The surface this antibody Fv covers on its target, a DUF2250 domain-containing protein from Thermococci, takes in helical residues near the start of the chain, a neighboring loop, and the strands and tail at the far end. Every structure and binding effect here is a prediction from modelled interfaces, with nothing measured.

Target sequence: MAKSPKLMALLKLIDDLGENAYWPQIVNKANNYGLKFIELRPLLEYALKKGYVREEGEIYVINVKIKR

Starting binder: VH: EVQLVESGAEVKKPGASVKVSCKASGYTFTDYNIHWVRQAPGQRLEWMGWINPNIGITKYSQKFQDRVTITRDTSASTAYMELSSLRSEDTAIYYCARIHRRPPDSDEISIGYALGYWGQGTLVTVSS VL: QSALTQPASVSGSPGQSITISCTGTSSDFGNRFYISWFQQHPGKAPKLMLYDVSERPSGVSSRFSGSKSGNTASLTISGLQAEDEADYYCSSLGPLFRFVFGGGTKLTVL

Numbering runs sequentially along each chain. Binder residues are marked HC (heavy chain) or LC (light chain), and unmarked residues belong to the target. Each mutant is built on and compared with the reference, the best design so far.

Q: HC Y113, in CDR-H3, rests against V61. Give a verdict on HC Y113S: is predicted binding tighter, looser or the same?

A: Looser, so the starting design remains the reference. Serine makes no lasting target contact, though HC I109 picks up I62. The small polar side chain probably cannot cover the hydrophobic valine as the ring does.

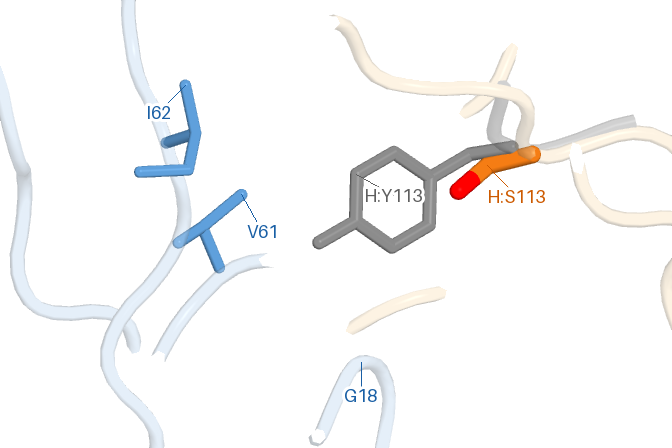
HC Y113S near G18, V61 and I62, with the old side chain in gray, the new one in orange and target residues in blue. Dashes in these pictures mark polar contacts in a single prediction; a bond that most other predictions lack is treated as absent in the text.

Q: LC F97, in CDR-L3, lies against E19, I59 and V61. Is LC F97M a neutral change for modelled binding?

A: Yes, neutral, and it is not kept. Methionine holds V61 and trades E19 and I59 for E56, while neighboring contacts shift. A flexible hydrophobic chain seems an adequate substitute for the ring.

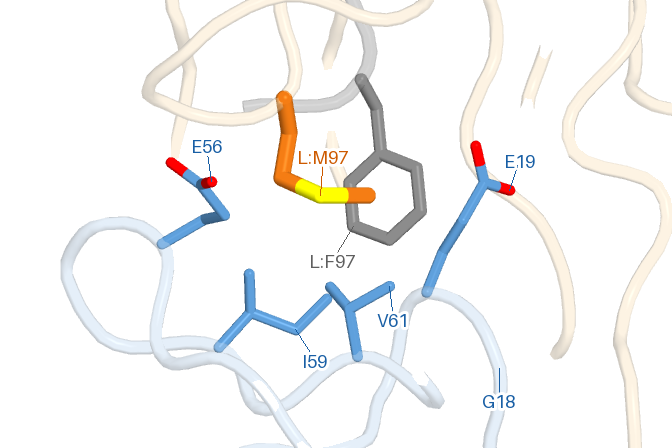
LC F97M with G18, E19, E56, I59 and V61.

Q: HC I111, in CDR-H3, hydrogen bonds to D15 through its backbone. Tell me plainly, does HC I111G help or harm predicted binding?

A: It helps, and this mutant becomes the reference. The bond to D15 survives, HC W50 now meets I59, and HC I109 reaches I62. The isoleucine side chain has no steady contact to lose, and removing it may let the loop settle more comfortably.

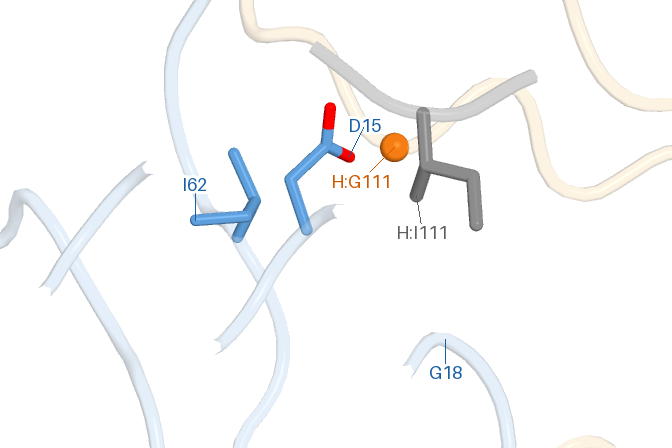
HC I111G with D15, G18 and I62.

Q: HC T30, in CDR-H1, makes a backbone hydrogen bond to N20. What is the expected affinity change for HC T30S?

A: None to speak of, so threonine stays. Serine makes the same bond, although HC W50 slips off I59. A main-chain contact presumably has little use for threonine's methyl group.

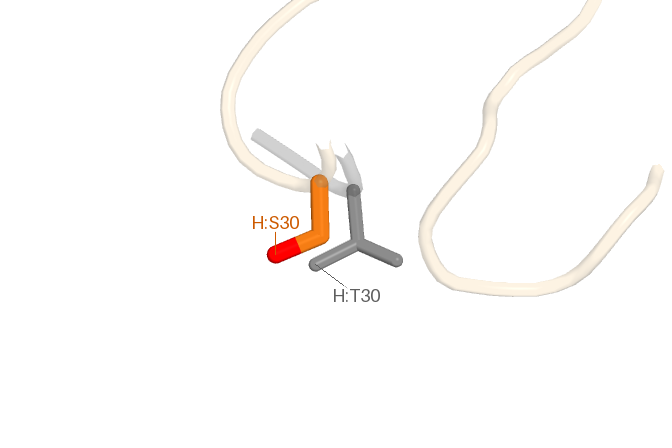
HC T30S, with no target residue near enough to draw.

Q: HC G111 bonds to D15 through its backbone. Is HC G111S predicted to bind tighter, looser or the same?

A: Looser, so glycine stays. Serine keeps that bond and adds another from its side chain to D15, while HC E108 gains K67 and HC S110 loses K65. An extra hydrogen bond is no guarantee of improvement. Since glycine outdoes both isoleucine and serine, the loop probably needs either the space or the backbone freedom it offers.

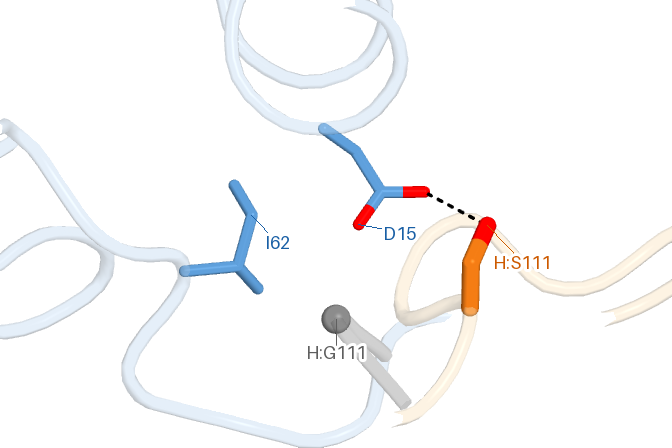
HC G111S with D15 and I62.

Q: HC N33, in CDR-H1, leans on E19 and bonds to it through the backbone. Is HC N33P neutral in the model?

A: No, it is severely detrimental and is dropped. Proline still touches E19, but the hydrogen bond disappears. The likely cause is that proline has no backbone NH to donate, and its rigid ring may also strain the loop.

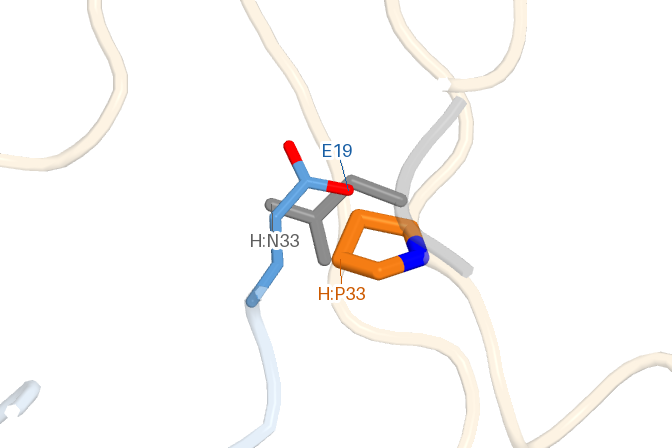
HC N33P with E19.

Q: HC N33 holds E19 as before, LC R32 in CDR-L1 now has no stable target contact, and LC D52 in CDR-L2 only grazes K65. Does HC N33F + LC R32L + LC D52T help or harm computed binding?

A: Neither, really, and none is kept. HC F33 preserves the backbone bond and packing at E19 and also reaches I59, while the LC replacements add no contacts. Elsewhere, LC Y34 gains packing on I62, but HC T30, HC W50 and LC L96 each give up a contact. Individual effects could cancel, yet the result fits the idea that the backbone matters most at HC position 33.

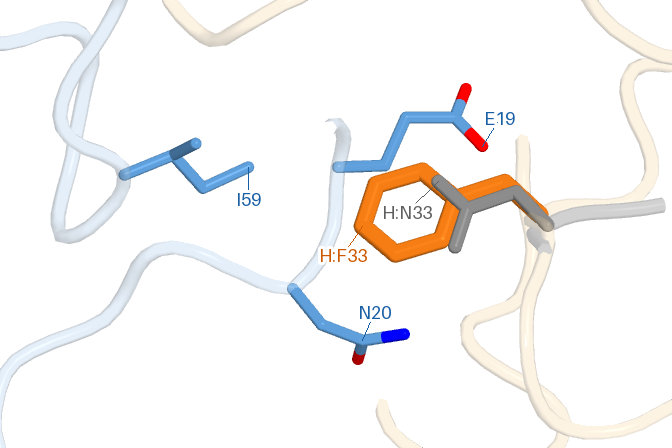
HC N33F with E19, N20 and I59.

Q: LC L93, in CDR-L3, has no persistent contact with the target. What is the expected affinity change for LC L93R?

A: An increase, making this the reference, now with HC I111G + LC L93R. Arginine forms a salt bridge with E56, which LC P95 also comes to touch. The backbone bond to D15 passes from HC G111 to HC S110, and HC W50 leaves I59. The gain probably comes from a long, positive side chain reaching an acid that leucine cannot pair with.

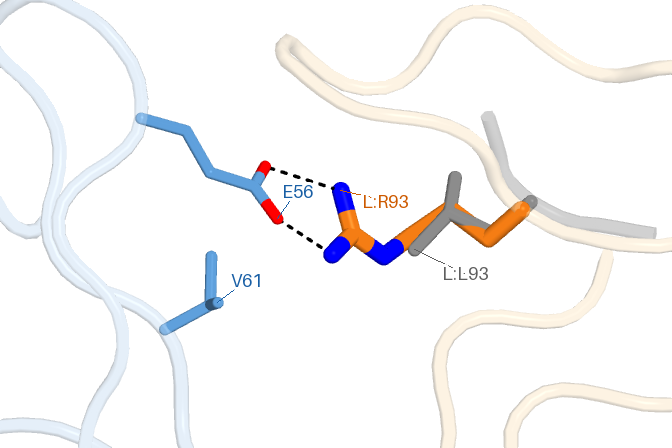
LC L93R with E56 and V61.

Q: HC P104, in CDR-H3, just brushes K12. What is the predicted verdict on HC P104R: tighter, looser or the same?

A: The same, so proline stays. Arginine bonds to K12 through its backbone, lies against D16 and bonds to that residue's main chain. These contacts may only repay the cost of losing proline's rigidity and ordering a long side chain.

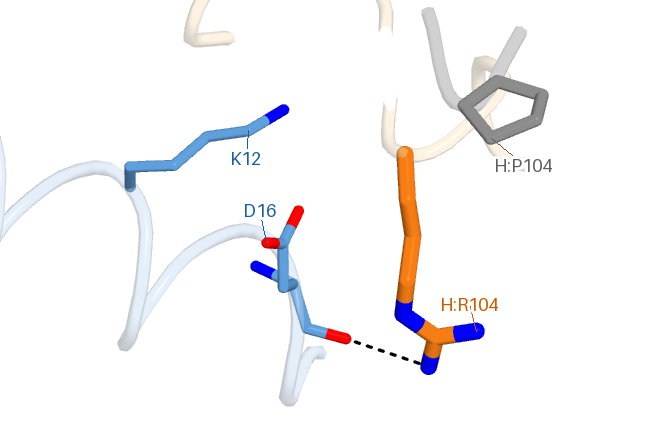
HC P104R with K12 and D16.

Q: HC D107, in CDR-H3, shares a backbone-to-backbone hydrogen bond with R68. Is HC D107W neutral as far as predicted binding goes?

A: Yes, and the reference is unchanged. Tryptophan gives up the bond and spreads over K65, I66 and K67. The new packing on the target's tail appears to offset the loss.

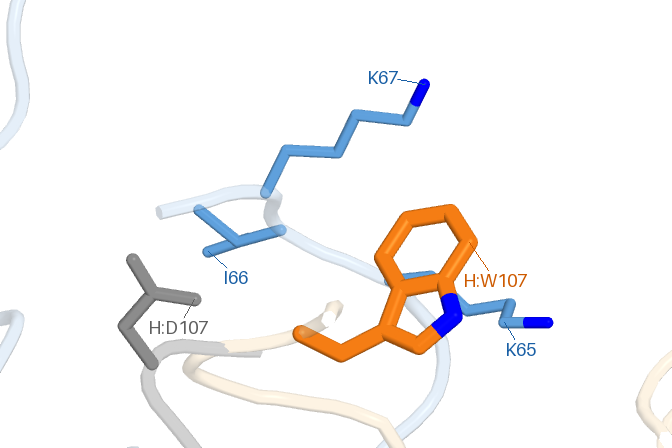
HC D107W with K65, I66 and K67, the old binder overlaid on the new pose.

Q: HC N54, in CDR-H2, sits at the edge of contact with N20 and Q25. Plainly, does HC N54G help or harm in the model?

A: Neither, so it is set aside. Glycine has no steady contact, HC N52 loses its bond to the E19 backbone, and HC Y113 gains G18. Asparagine's glancing touch probably contributes little.

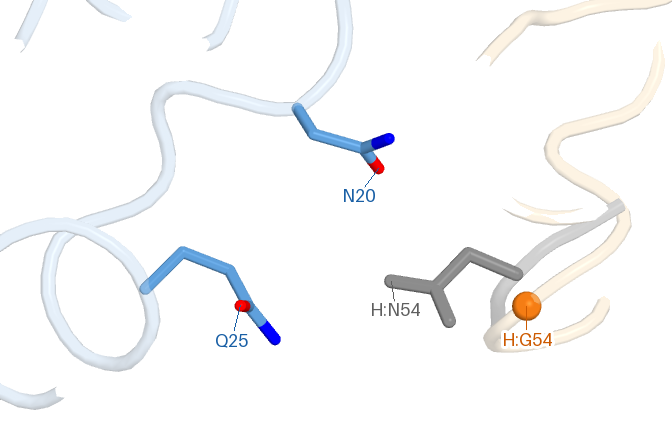
HC N54G with N20 and Q25.

Q: HC N52 in CDR-H2 hydrogen bonds to N20 and the E19 backbone, LC Y34 in CDR-L1 bonds to the I62 backbone, and LC R93 pairs with E56. What affinity change is expected for HC N52H + LC Y34L + LC R93Y?

A: A large decrease, and the reference stands. HC H52 still bonds to N20 and packs against it and Y22, but lets go of E19. LC L34 merely skims R54, and LC Y93 has no lasting contact. HC T30 and HC D31 also lose their bonds to N20, and HC Y113 its bond to I62, despite some gains elsewhere. Stripping several polar anchors probably explains the drop, though no single replacement can be blamed.

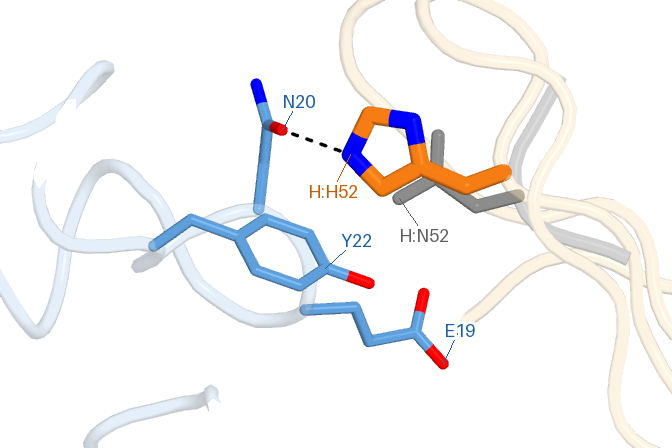
HC N52H with E19, N20 and Y22.

Q: In CDR-H3, HC E108 rests on K67, and HC S110 touches K65 and bonds to D15 through its backbone. LC L96, in CDR-L3, has packing and a backbone bond with E56. Is HC E108D + HC S110I + LC L96N predicted tighter, looser or the same?

A: The same, and none goes forward. HC D108 keeps K67 and bonds to the R68 backbone. HC I110 and LC N96 lose their packing but retain their backbone bonds, which may be why the set is tolerated.

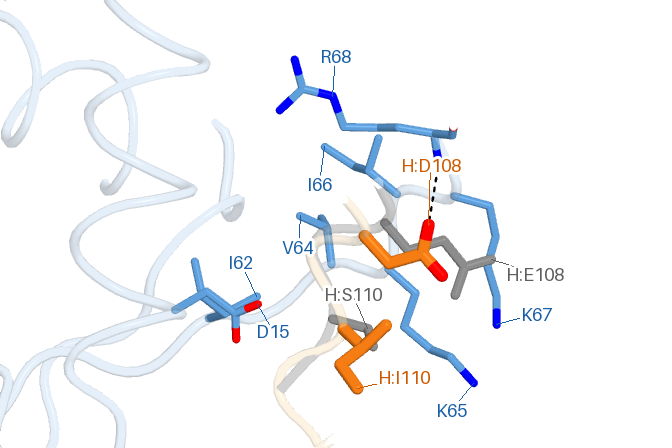
HC E108D + HC S110I with D15, I62 and the tail from V64 to R68.

Q: HC I109, in CDR-H3, nestles among L11, K12, D15, I62 and R68 and pairs backbones with I66. Is HC I109P a neutral change in predicted binding?

A: Yes, surprisingly, though isoleucine stays. Proline makes only faint contact with I66, but HC S110 switches from D15 to take over the backbone pairing, and HC R102 settles against R68 despite their like charges. This rearrangement may compensate, but the contacts do not fully explain why so much lost packing costs so little.

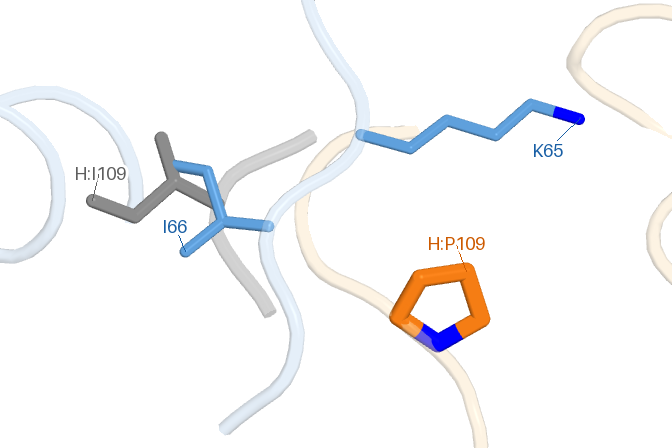
HC I109P with K65 and I66, the old binder superimposed on the new pose.

Q: LC P95, in CDR-L3, sits against E56. Does LC P95R help or harm modelled binding?

A: Neither, really, so it is not adopted. Arginine packs on E56 without forming a salt bridge, and the D15 bond moves from HC S110 to HC G111. With LC R93 already paired to E56, another positive charge may have little to offer.

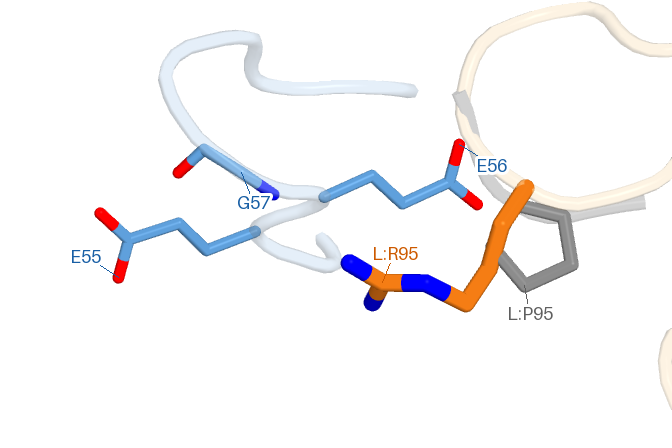
LC P95R with the target's E55, E56 and G57.

Q: HC D107 pairs its backbone with that of R68. What is the expected affinity change for HC D107Y?

A: Essentially none, so aspartate stays. Tyrosine loses the bond and lies along K65 and K67, while HC G111 regains D15. As with tryptophan, aromatic packing on the lysines looks like an even trade.

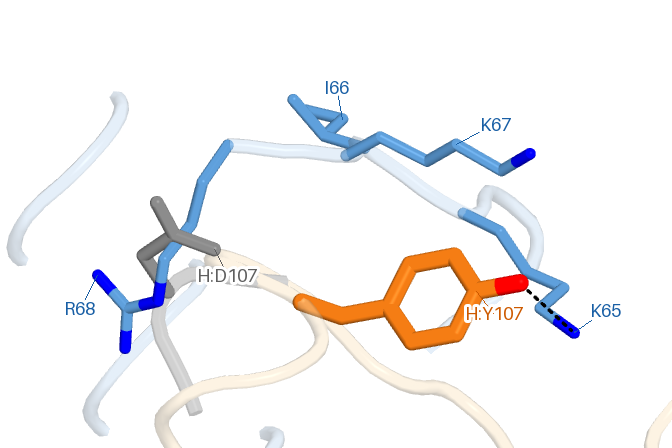
HC D107Y with K65, I66, K67 and R68.

Q: HC N54 lightly touches N20 and Q25, HC I99 in CDR-H3 rests on E19, and LC P95 rests on E56. Give a verdict on HC N54L + HC I99L + LC P95S: is predicted binding tighter, looser or the same?

A: Tighter, and this mutant becomes the reference. HC L54 packs against N20 and Q25, HC L99 keeps E19, and LC S95 hardly reaches E56. HC I57 also gains Y22, and HC G111 bonds to D15. Fuller packing by CDR-H2 is a plausible reason, but the credit belongs to the replacements as a set.

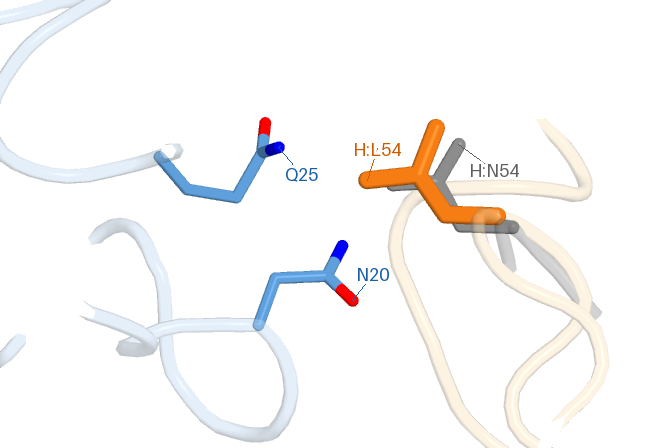
HC N54L with N20 and Q25.

The best design overall carries HC N54L + HC I99L + HC I111G + LC L93R + LC P95S. It is predicted to bind far better than the start, with a confidently modelled interface.

Final binder: VH: EVQLVESGAEVKKPGASVKVSCKASGYTFTDYNIHWVRQAPGQRLEWMGWINPLIGITKYSQKFQDRVTITRDTSASTAYMELSSLRSEDTAIYYCARLHRRPPDSDEISGGYALGYWGQGTLVTVSS VL: QSALTQPASVSGSPGQSITISCTGTSSDFGNRFYISWFQQHPGKAPKLMLYDVSERPSGVSSRFSGSKSGNTASLTISGLQAEDEADYYCSSRGSLFRFVFGGGTKLTVL

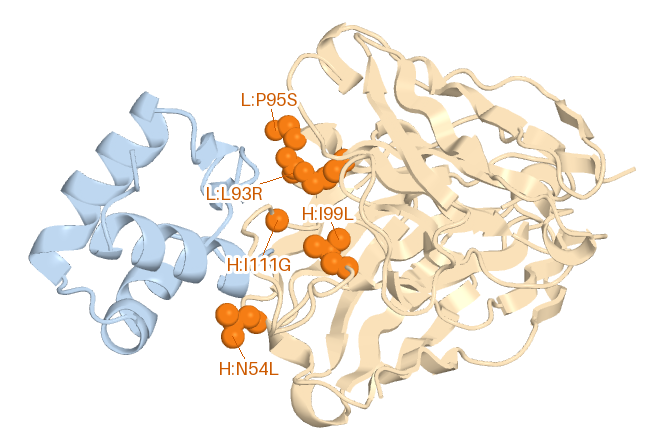
The whole final complex, with the target pale blue, the binder pale orange and the side chains that differ from the start as orange spheres.

The predictions favor a binder that surrounds E19 and N20 with hydrogen bonds, from the backbone of HC T30, HC D31 and HC N33 and from the polar HC H35 and HC N52. They favor arginine at LC 93 to pair with E56, glycine at HC 111 beside D15, and substantial side chains over V61: tyrosine at HC 113, and phenylalanine or methionine at LC 97. Leucine at HC 54, against N20 and Q25, is supported only alongside HC I99L + LC P95S. The CDR-H3 stretch along the target's tail is more forgiving, and new contacts there bring no predicted gain.

The changes to avoid, by these predictions, are proline at HC 33, serine at HC 113, isoleucine or serine at HC 111, and the combined loss of the polar contacts made by HC N52, LC Y34 and LC R93.